# Antibody substitutions against the protein component of ribonuclease P

A tyrosine on a helix, with lysines and arginines nearby, marked the site studied here on the protein component of bacterial ribonuclease P. The binder was an antibody Fv. All structures and binding outcomes below were predicted by a model, and none was measured.

Target sequence: MKETLGPQERIRRTQEFGFLYKNGIRFRGRYFTLVYLENKLPFSRLGVVASRKVGRAVARNRAKRRMRDLFRRNKACLPFYADVVAIARKEAAEVPMAELREDFLGGLRSLRKERRTR

Starting antibody: VH: EVQLVESGGGLVQPGGSLRLSCAASGFTFDDFEMNWVRQAPGKGLEWVGEIGMSLLGGTTHYAESVKGRFTISRDDSKNSLYLQMNSLKTEDTAVYYCARDRWWGIPFDDKEGNEDPWGQGTTVTVSS VL: DIVMTQTPLSLSVTPGQPASISCKSSQSLLHRNGNTLLNWVLQKPGQSPQRLIYEVSNRASGVPDRFSGSGSGTDFTLKISRVEAEDVGVYYCMQSRNGGTFGQGTKLEIK

Predicted structure:
């Protein structure tokens, strides 16, 4: 299984983040929020942002790296290809990786193609 | 505990201006979209507008009835939301509420519940 | 703008009897993500509004199962199977597909 996250697998533009936040399905974990939507690509994409409440630039970059690493290693387990934005919150830079992993995997396992049948 | 406290209301003449504030506490303000909603005396609820997270572009959207006259802004360092109201009309008379996120719409997936009270509101009266 | 029309605007109901409120939108509330963005909000006397139902039929936390929502496209219904005294207030449907728009409200009273 491929555990890399190449340039085309990243979402970096603010406009794409805004689009997903408005149109995607949202999941709030303990240390992050996921916003996602199924895409038509042969791979999933990840964008990561960090709130100022995470801390200064060093802490924010640490939180982003941790989230990218978790996604990169677990994207093969996703039930479908999705565009995903992860919004890191306050403790995401500092909590033990095991706690962050548990929270993040819970989010990934909850992904749905459609919200709910009515 | 989550709190939203509106202020800045008062009496103003038609054509005047007023600036409302909403002070937020008990949650990470930066992480949320924020909204203004109003209720005229004896009338129903009316959505005024929204402002997105600064990290996601901070985009604003307004009800047609206030577009061009009202401006929503936020200062994440002060956990504060603002509504600048210009060219006020008598039909703008209402109690103005701020609200965290779109609590009436899509919640974060079952984790959030319906726990976000509105504040008590601040009254704006536009009268000659 | 999407116009939301509620009927009736007022209901007077004997306790224990059912109640039904209709809401119609001027445009489909089906969002491109597959969800239908129609919500119900209750404002009890002297209180701030509270979420009742989201995405047509999902009850918010703490909402009794005597409340149910249904509908699709442009036509929606809120039902209360057995009205209780605590259900008094004004019920609003609200679309969140494009900005936000509330219906006129339906005042529920006990006979």
């Amino acid at each position: 299984m491929k555990e890399t996250l190449g340039p085309q697998e990243r979402i970096r533009r603010t406009q794409e983040f805004g689009f997903l936040y408005k149109n995607g399905i949202r999941f709030r974990g303990r240390y992050f929020t996921l916003v996602y939507l199924e895409n038509k690509l042969p791979f999933s994409r990840l964008g990561v942002v960090a709130s100022r409440k995470v801390g200064r630039a060093v802490a924010r970059n640490r939180a982003k790296r941790r989230m990218r690493d978790l996604f990169r290693r677990n994207k093969a387990c996703l039930p479908f290809y999705a565009d995903v934005v992860a919004i890191a919150r306050k403790e995401a830079a500092e909590v033990p990786m095991a706690e962050l992993r548990e929270d993040f995997l819970g989010g990934l396992r909850s992904l749905r193609k459609e919200r709910r049948t009515r | 505990e989550v709190q939203l406290v509106e202020s800045g209301g008062g009496l103003v003449q038609p054509g005047g201006s007023l600036r409302l504030s909403c002070a937020a506490s008990g949650f990470t303000f930066d992480d949320f979209e924020m909204n203004w909603v109003r209720q005229a005396p004896g009338k129903g609820l009316e959505w005024v507008g929204e402002i997105g997270m600064s990290l996601l572009g901070g985009t604003t959207h307004y009800a047609e009835s206030v577009k061009g006259r009202f401006t929503i802004s936020r200062d994440d360092s002060k956990n504060s939301l603002y509504l600048q109201m210009n060219s006020l009309k008598t039909e703008d008379t209402a109690v103005y509420y701020c609200a965290r996120d779109r609590w009436w719409g899509i919640p974060f997936d079952d984790k959030e519940g319906n726990e976000d009270p509105w504040g008590q509101g601040t009254t704006v009266t536009v009268s000659s | 703008d999407i116009v939301m029309t509620q009927t009736p605007l007022s209901l007077s109901v004997t306790p224990g009897q059912p109640a039904s409120i209709s809401c119609k939108s001027s445009q489909s509330l089906l969002h491109r993500n597959g969800n239908t963005l129609l919500n119900w909000v209750l404002q009890k006397p002297g209180q701030s509004p509270q979420r009742l139902i989201y995405e047509v039929s999902n009850r918010a936390s703490g909402v009794p199962d005597r409340f149910s929502g249904s509908g699709s496209g442009t036509d929606f219904t809120l039902k209360i199977s057995r009205v209780e005294a605590e259900d008094v207030g004004v019920y609003y449907c609200m679309q969140s597909r494009n900005g936000g728009t509330f219906g006129q409200g339906t005042k529920l009273e006990i006979k």

Positions were numbered sequentially along each chain, not by an antibody scheme. Each mutant was made from and compared with the reference, meaning the best design so far. The first reference was the starting antibody, which could not be placed reliably on the target.

## Mutant 1: N to D at light position 58

This substitution put a negative charge in CDR-L2, where light N58 had no known partner. The mutant was predicted to bind less tightly than the reference and was dropped. Its placement was also uncertain, so no contact explained the loss.

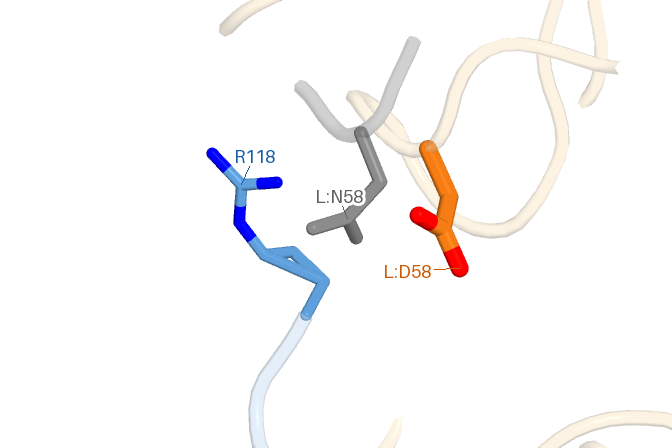
N to D at light position 58 is shown with the old side chain in gray, the new one in orange and target R118 in blue. In every panel, a dashed line is a polar contact in that particular model; the description keeps to bonds found in a majority of the models.

## Mutant 2: K to E at heavy position 111, H to E at light position 31

Glutamate entered both CDR-H3 and CDR-L1, replacing residues whose contacts were unknown. The predicted effect was to weaken binding, and the reference stayed. No dependable pose emerged, but extra negative charge was evidently not enough for this basic target.

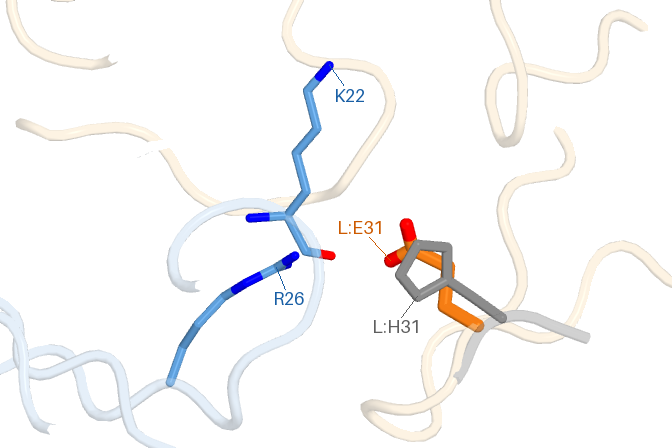
H to E at light position 31 is shown with target K22 and R26.

## Mutant 3: D to F at heavy position 30

An aromatic ring replaced heavy D30, a CDR-H1 acid with no assigned partner. The modelled interaction lost strength against the reference, and the mutant was set aside. Its pose was unresolved, though losing an acid may have cost some attraction to the target.

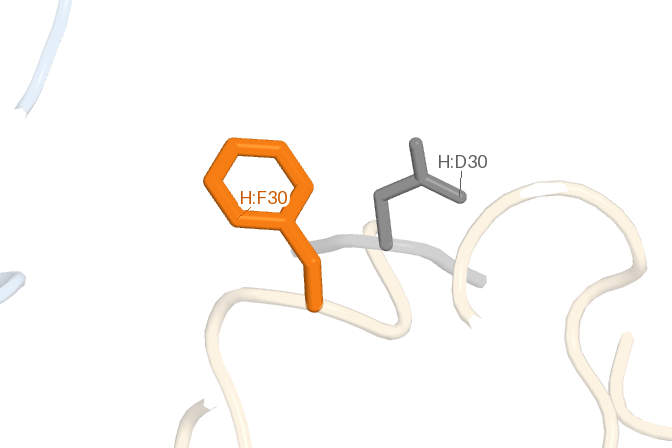
D to F at heavy position 30 is shown with no target residue close enough to draw.

## Mutant 4: D to L at heavy position 30, M to W at heavy position 53

The same acid became leucine, while a flexible CDR-H2 methionine, also without known contacts, became a bulky tryptophan. The result was a predicted loss of affinity, and neither was kept. Without a reliable pose or single mutants, their effects could not be separated.

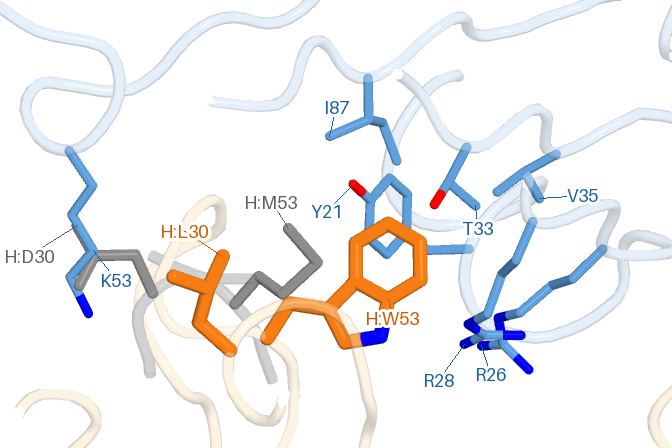
D to L at heavy position 30 and M to W at heavy position 53 are shown with target Y21, R26, R28, T33, V35, K53 and I87.

## Mutant 5: E to R at heavy position 50

This substitution reversed a charge in CDR-H2, where the partners of heavy E50 were undetermined. Predicted target binding was diminished, so the glutamate stayed. The placement remained doubtful, but repulsion from the basic target was a plausible cause.

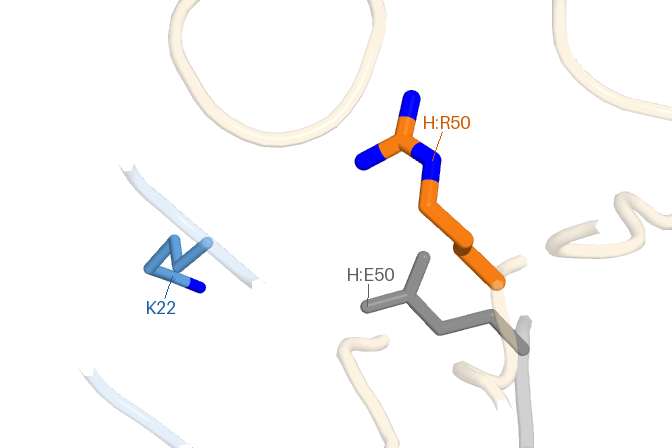
E to R at heavy position 50 is shown with target K22.

## Mutant 6: D to Y at heavy position 30

Heavy D30 gave way to tyrosine, an uncharged ring able to form hydrogen bonds. Calculations indicated that this disfavored complex formation, and it was discarded. No contacts could be trusted, though the result suggested that a hydroxyl could not stand in for the carboxylate.

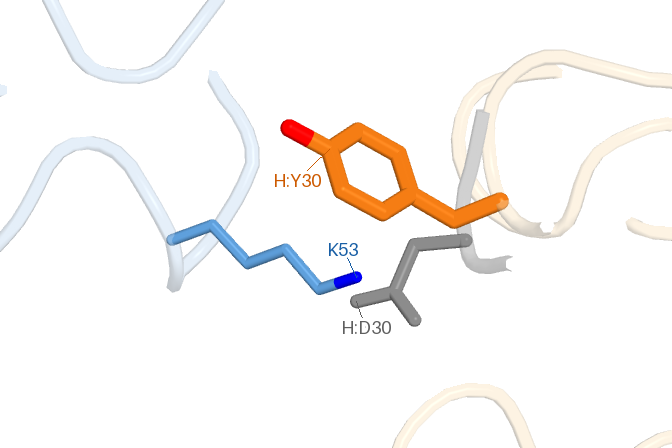
D to Y at heavy position 30 is shown with target K53.

## Mutant 7: D to K at heavy position 30

Lysine kept this position polar but reversed its charge. The complex was predicted to be less tight than that of the reference, which stayed. The pose was again uncertain, but similar losses with phenylalanine, tyrosine and lysine pointed to the missing aspartate as the common cause.

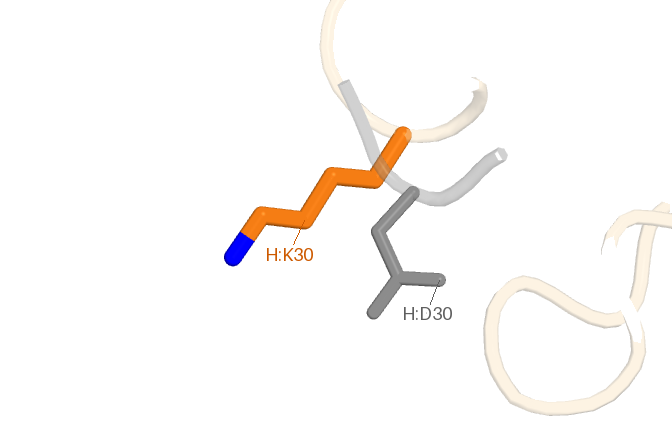
D to K at heavy position 30 is shown with no target residue within drawing distance.

## Mutant 8: F to D at heavy position 32

A small acid replaced heavy F32, a CDR-H1 ring with no established contacts. Its computed effect was to weaken binding, so the ring was retained. Phenylalanine may have supported the loop or the interface, but there was no reliable pose to tell.

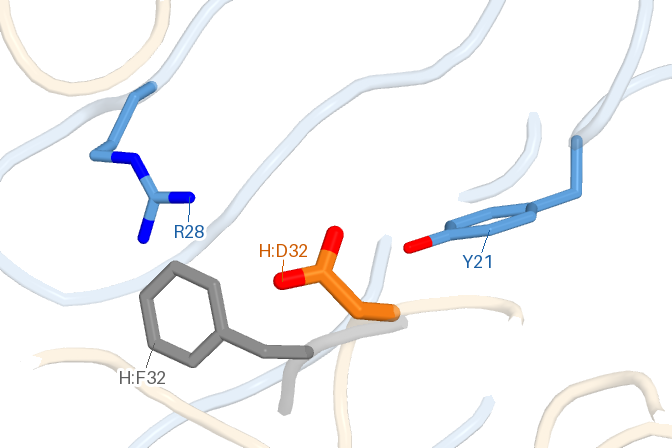
F to D at heavy position 32 is shown with target Y21 and R28.

## Mutant 9: L to Y at heavy position 55, E to Q at light position 55

CDR-H2 gained a ring and CDR-L2 lost a charge, both at positions with unknown partners. The modelled interaction kept about the strength of the reference, which remained in place. The pose was still unsettled, and the substitutions could have been neutral or offset each other.

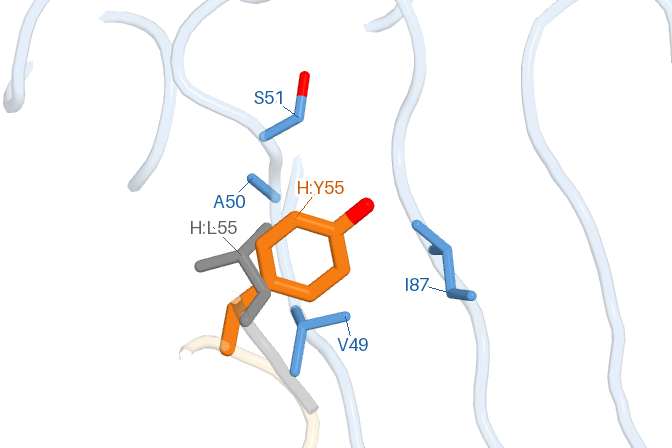
L to Y at heavy position 55 is shown with target V49, A50, S51 and I87.

## Mutant 10: E to R at heavy position 33, Y to E at light position 54

A CDR-H1 acid became basic and a light framework tyrosine became acidic; neither had defined contacts. Predicted affinity fell, and both substitutions were dropped. The mutant's placement was too uncertain to reveal why.

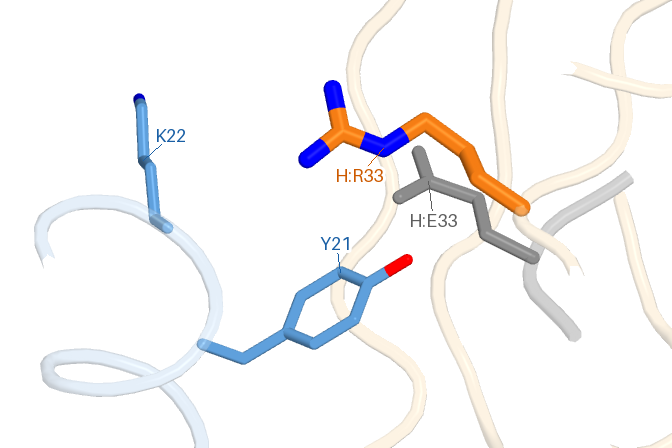
E to R at heavy position 33 is shown with target Y21 and K22.

## Mutant 11: L to F at heavy position 55, D to R at heavy position 101

A CDR-H2 leucine became aromatic and a CDR-H3 acid became basic, again with no earlier contacts to compare. Computed binding was diminished, leaving the reference unchanged. No trustworthy pose showed whether bulk or charge was responsible.

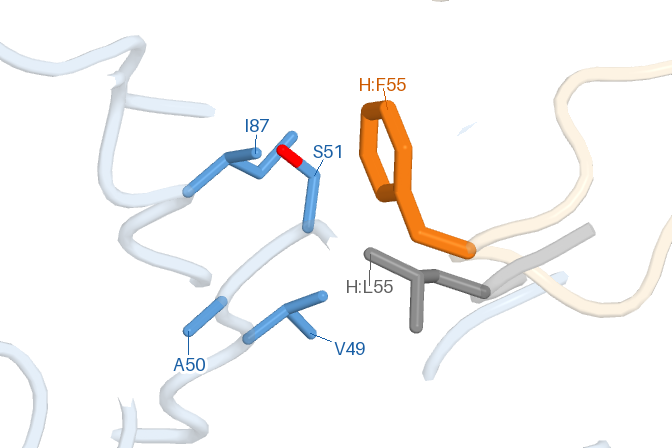
L to F at heavy position 55 is shown with target V49, A50, S51 and I87.

## Mutant 12: L to I at heavy position 55

Heavy L55, still without an assigned partner, became its isomer, which branches one carbon nearer the backbone. Calculations indicated that this strongly favored complex formation, and the mutant became the reference.

The antibody now had a credible pose, with heavy I55 resting against V49 and A50 on a target strand. Isoleucine's shape probably suited this small hydrophobic patch, or its restricted motion steadied CDR-H2. Tyrosine and phenylalanine had brought no such gain, although each had been tested alongside another substitution.

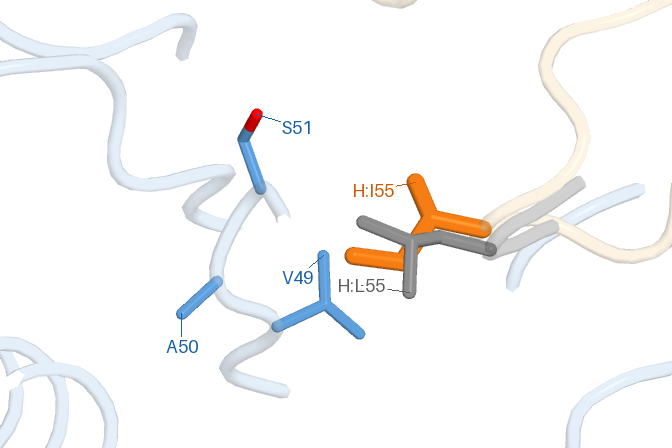
L to I at heavy position 55 is shown with target V49, A50 and S51.

## Mutant 13: E to L at heavy position 33, P to D at heavy position 107

In the new reference, heavy E33 only grazed target Y21 and R26, and heavy P107 in CDR-H3 made no consistent contact. The mutant was predicted to bind more tightly, and both substitutions were carried forward.

Heavy D107 formed salt bridges with target R28, K53 and R89, while heavy L33 just brushed target K22. The antibody also shifted. Heavy D31 traded its contacts with target R89 for a salt bridge to K53, and heavy F32 came away from target R28. New backbone hydrogen bonds joined heavy L56 to target G18 and heavy W103 to target R26. An acid amid three basic side chains offered a likely explanation, but neither substitution was tested alone.

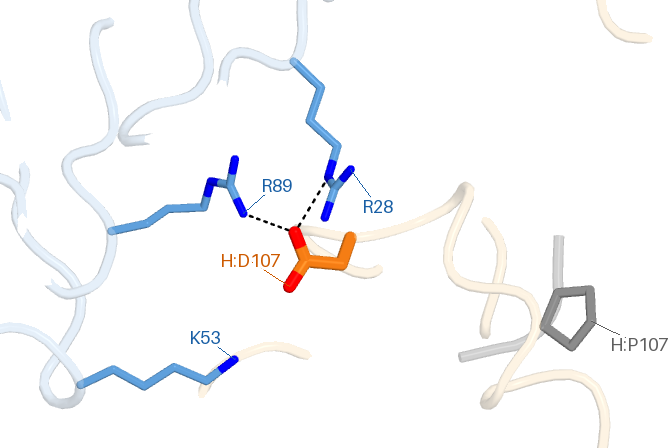
P to D at heavy position 107 is shown with target R28, K53 and R89.

## Mutant 14: G to F at heavy position 105, H to S at light position 31

The backbone of heavy G105 in CDR-H3 had hydrogen-bonded to target Y21, and light H31 had bonded to the backbone of target K22. Replacing both greatly weakened predicted binding, and the reference stayed.

The antibody no longer had a dependable pose. A ring may have crowded a turn that needed glycine, or serine may have been too short to keep the histidine's bond.

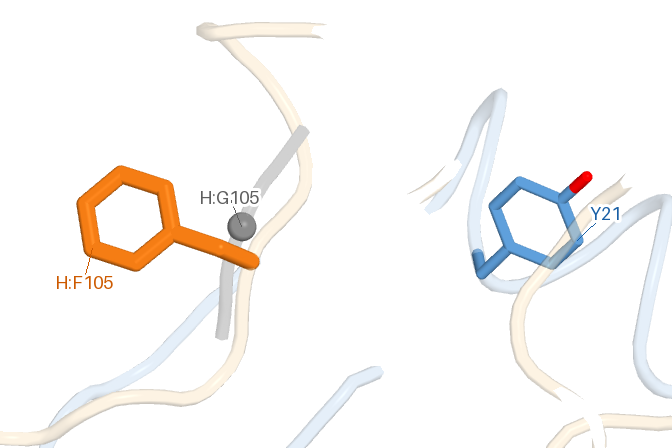
G to F at heavy position 105 is shown with target Y21.

## Mutant 15: N to G at heavy position 114

Heavy N114, late in CDR-H3, had no lasting contact with the target. With glycine there, the modelled interaction gained strength, and this mutant became the reference.

Heavy G114 made no steady contact either, so contacts did not explain the gain. Glycine's backbone freedom may have helped the loop adopt its bound shape.

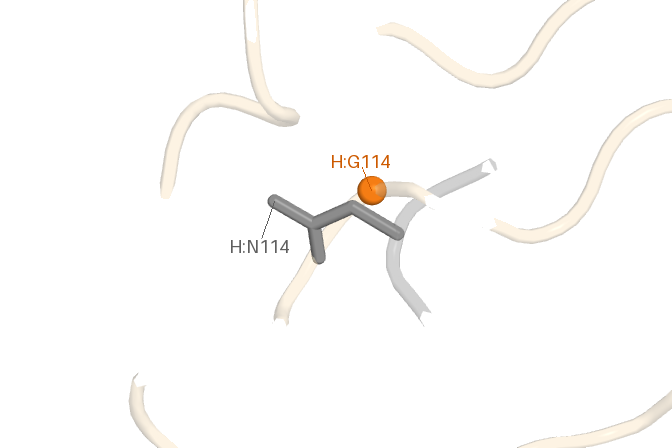
N to G at heavy position 114 is shown with no target residue near enough to include.

## Mutant 16: L to Y at heavy position 33, N to W at light position 33

Heavy L33 had barely reached target K22, whereas light N33 in CDR-L1 lay against target I25 and R26 and hydrogen-bonded to the R26 backbone. Making both aromatic brought a large predicted loss of affinity, and neither change was kept.

The pose became unreliable. Tryptophan may have broken the asparagine's close polar fit, though either ring could have crowded the interface.

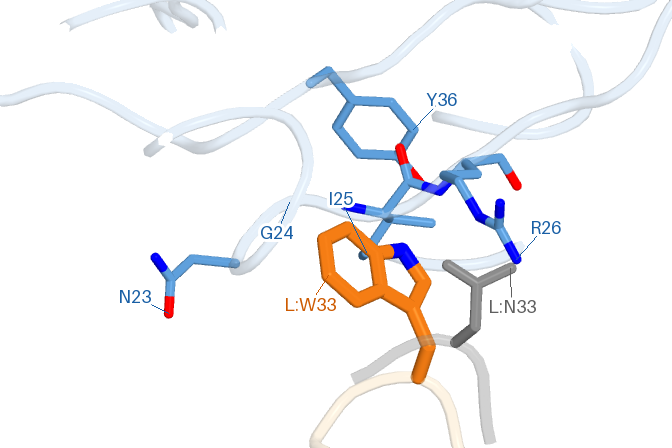
N to W at light position 33 is shown with target N23, G24, I25, R26 and Y36.

## The resulting antibody

Mutant 15 was the best design overall, with predicted binding far better than the start. Its substitutions were all in the heavy chain: E to L at position 33, L to I at position 55, P to D at position 107 and N to G at position 114.

Final antibody: VH: EVQLVESGGGLVQPGGSLRLSCAASGFTFDDFLMNWVRQAPGKGLEWVGEIGMSILGGTTHYAESVKGRFTISRDDSKNSLYLQMNSLKTEDTAVYYCARDRWWGIDFDDKEGGEDPWGQGTTVTVSS VL: DIVMTQTPLSLSVTPGQPASISCKSSQSLLHRNGNTLLNWVLQKPGQSPQRLIYEVSNRASGVPDRFSGSGSGTDFTLKISRVEAEDVGVYYCMQSRNGGTFGQGTKLEIK

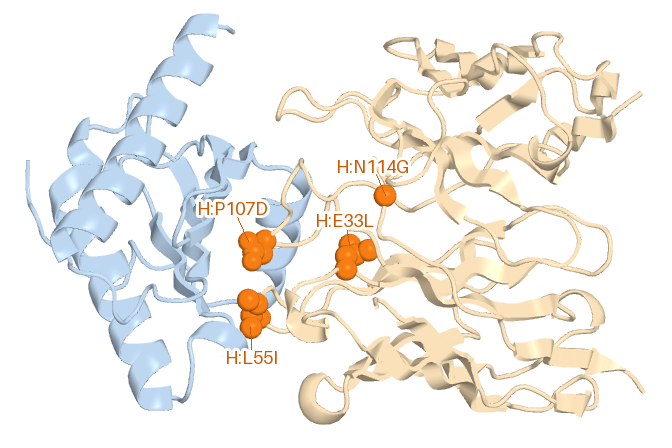
The whole final complex is shown with the target in pale blue, the antibody in pale orange and side chains that differ from the start as orange spheres.

## What this target wanted from a binder

The predictions favored acids placed directly opposite basic residues. In the confidently modelled final interface, heavy D107 paired with target R28, K53 and R89, heavy D30 with target R52, and heavy E50 with target K22. The last two bridges may explain why every mutant replacing those acids fared worse.

They also favored well-fitted hydrophobic side chains. Heavy M53, L56, W104 and I106 gathered around target Y21, with heavy L56 and I106 also reaching target I87. At heavy position 55, against target V49, isoleucine was strongly preferred to leucine.

Hydrogen bonds involving backbone atoms tied heavy W103, W104, G105, I106 and F108 to the target, while light H31, R32 and N33 bonded to the backbone of target K22, N23 and R26, respectively. The predictions favored keeping those light residues polar and unchanged, with glycine at heavy positions 105 and 114. They argued against adding acids indiscriminately or reversing the paired charges and, on the evidence of double mutants only, against large rings at heavy positions 33 and 105 or light position 33.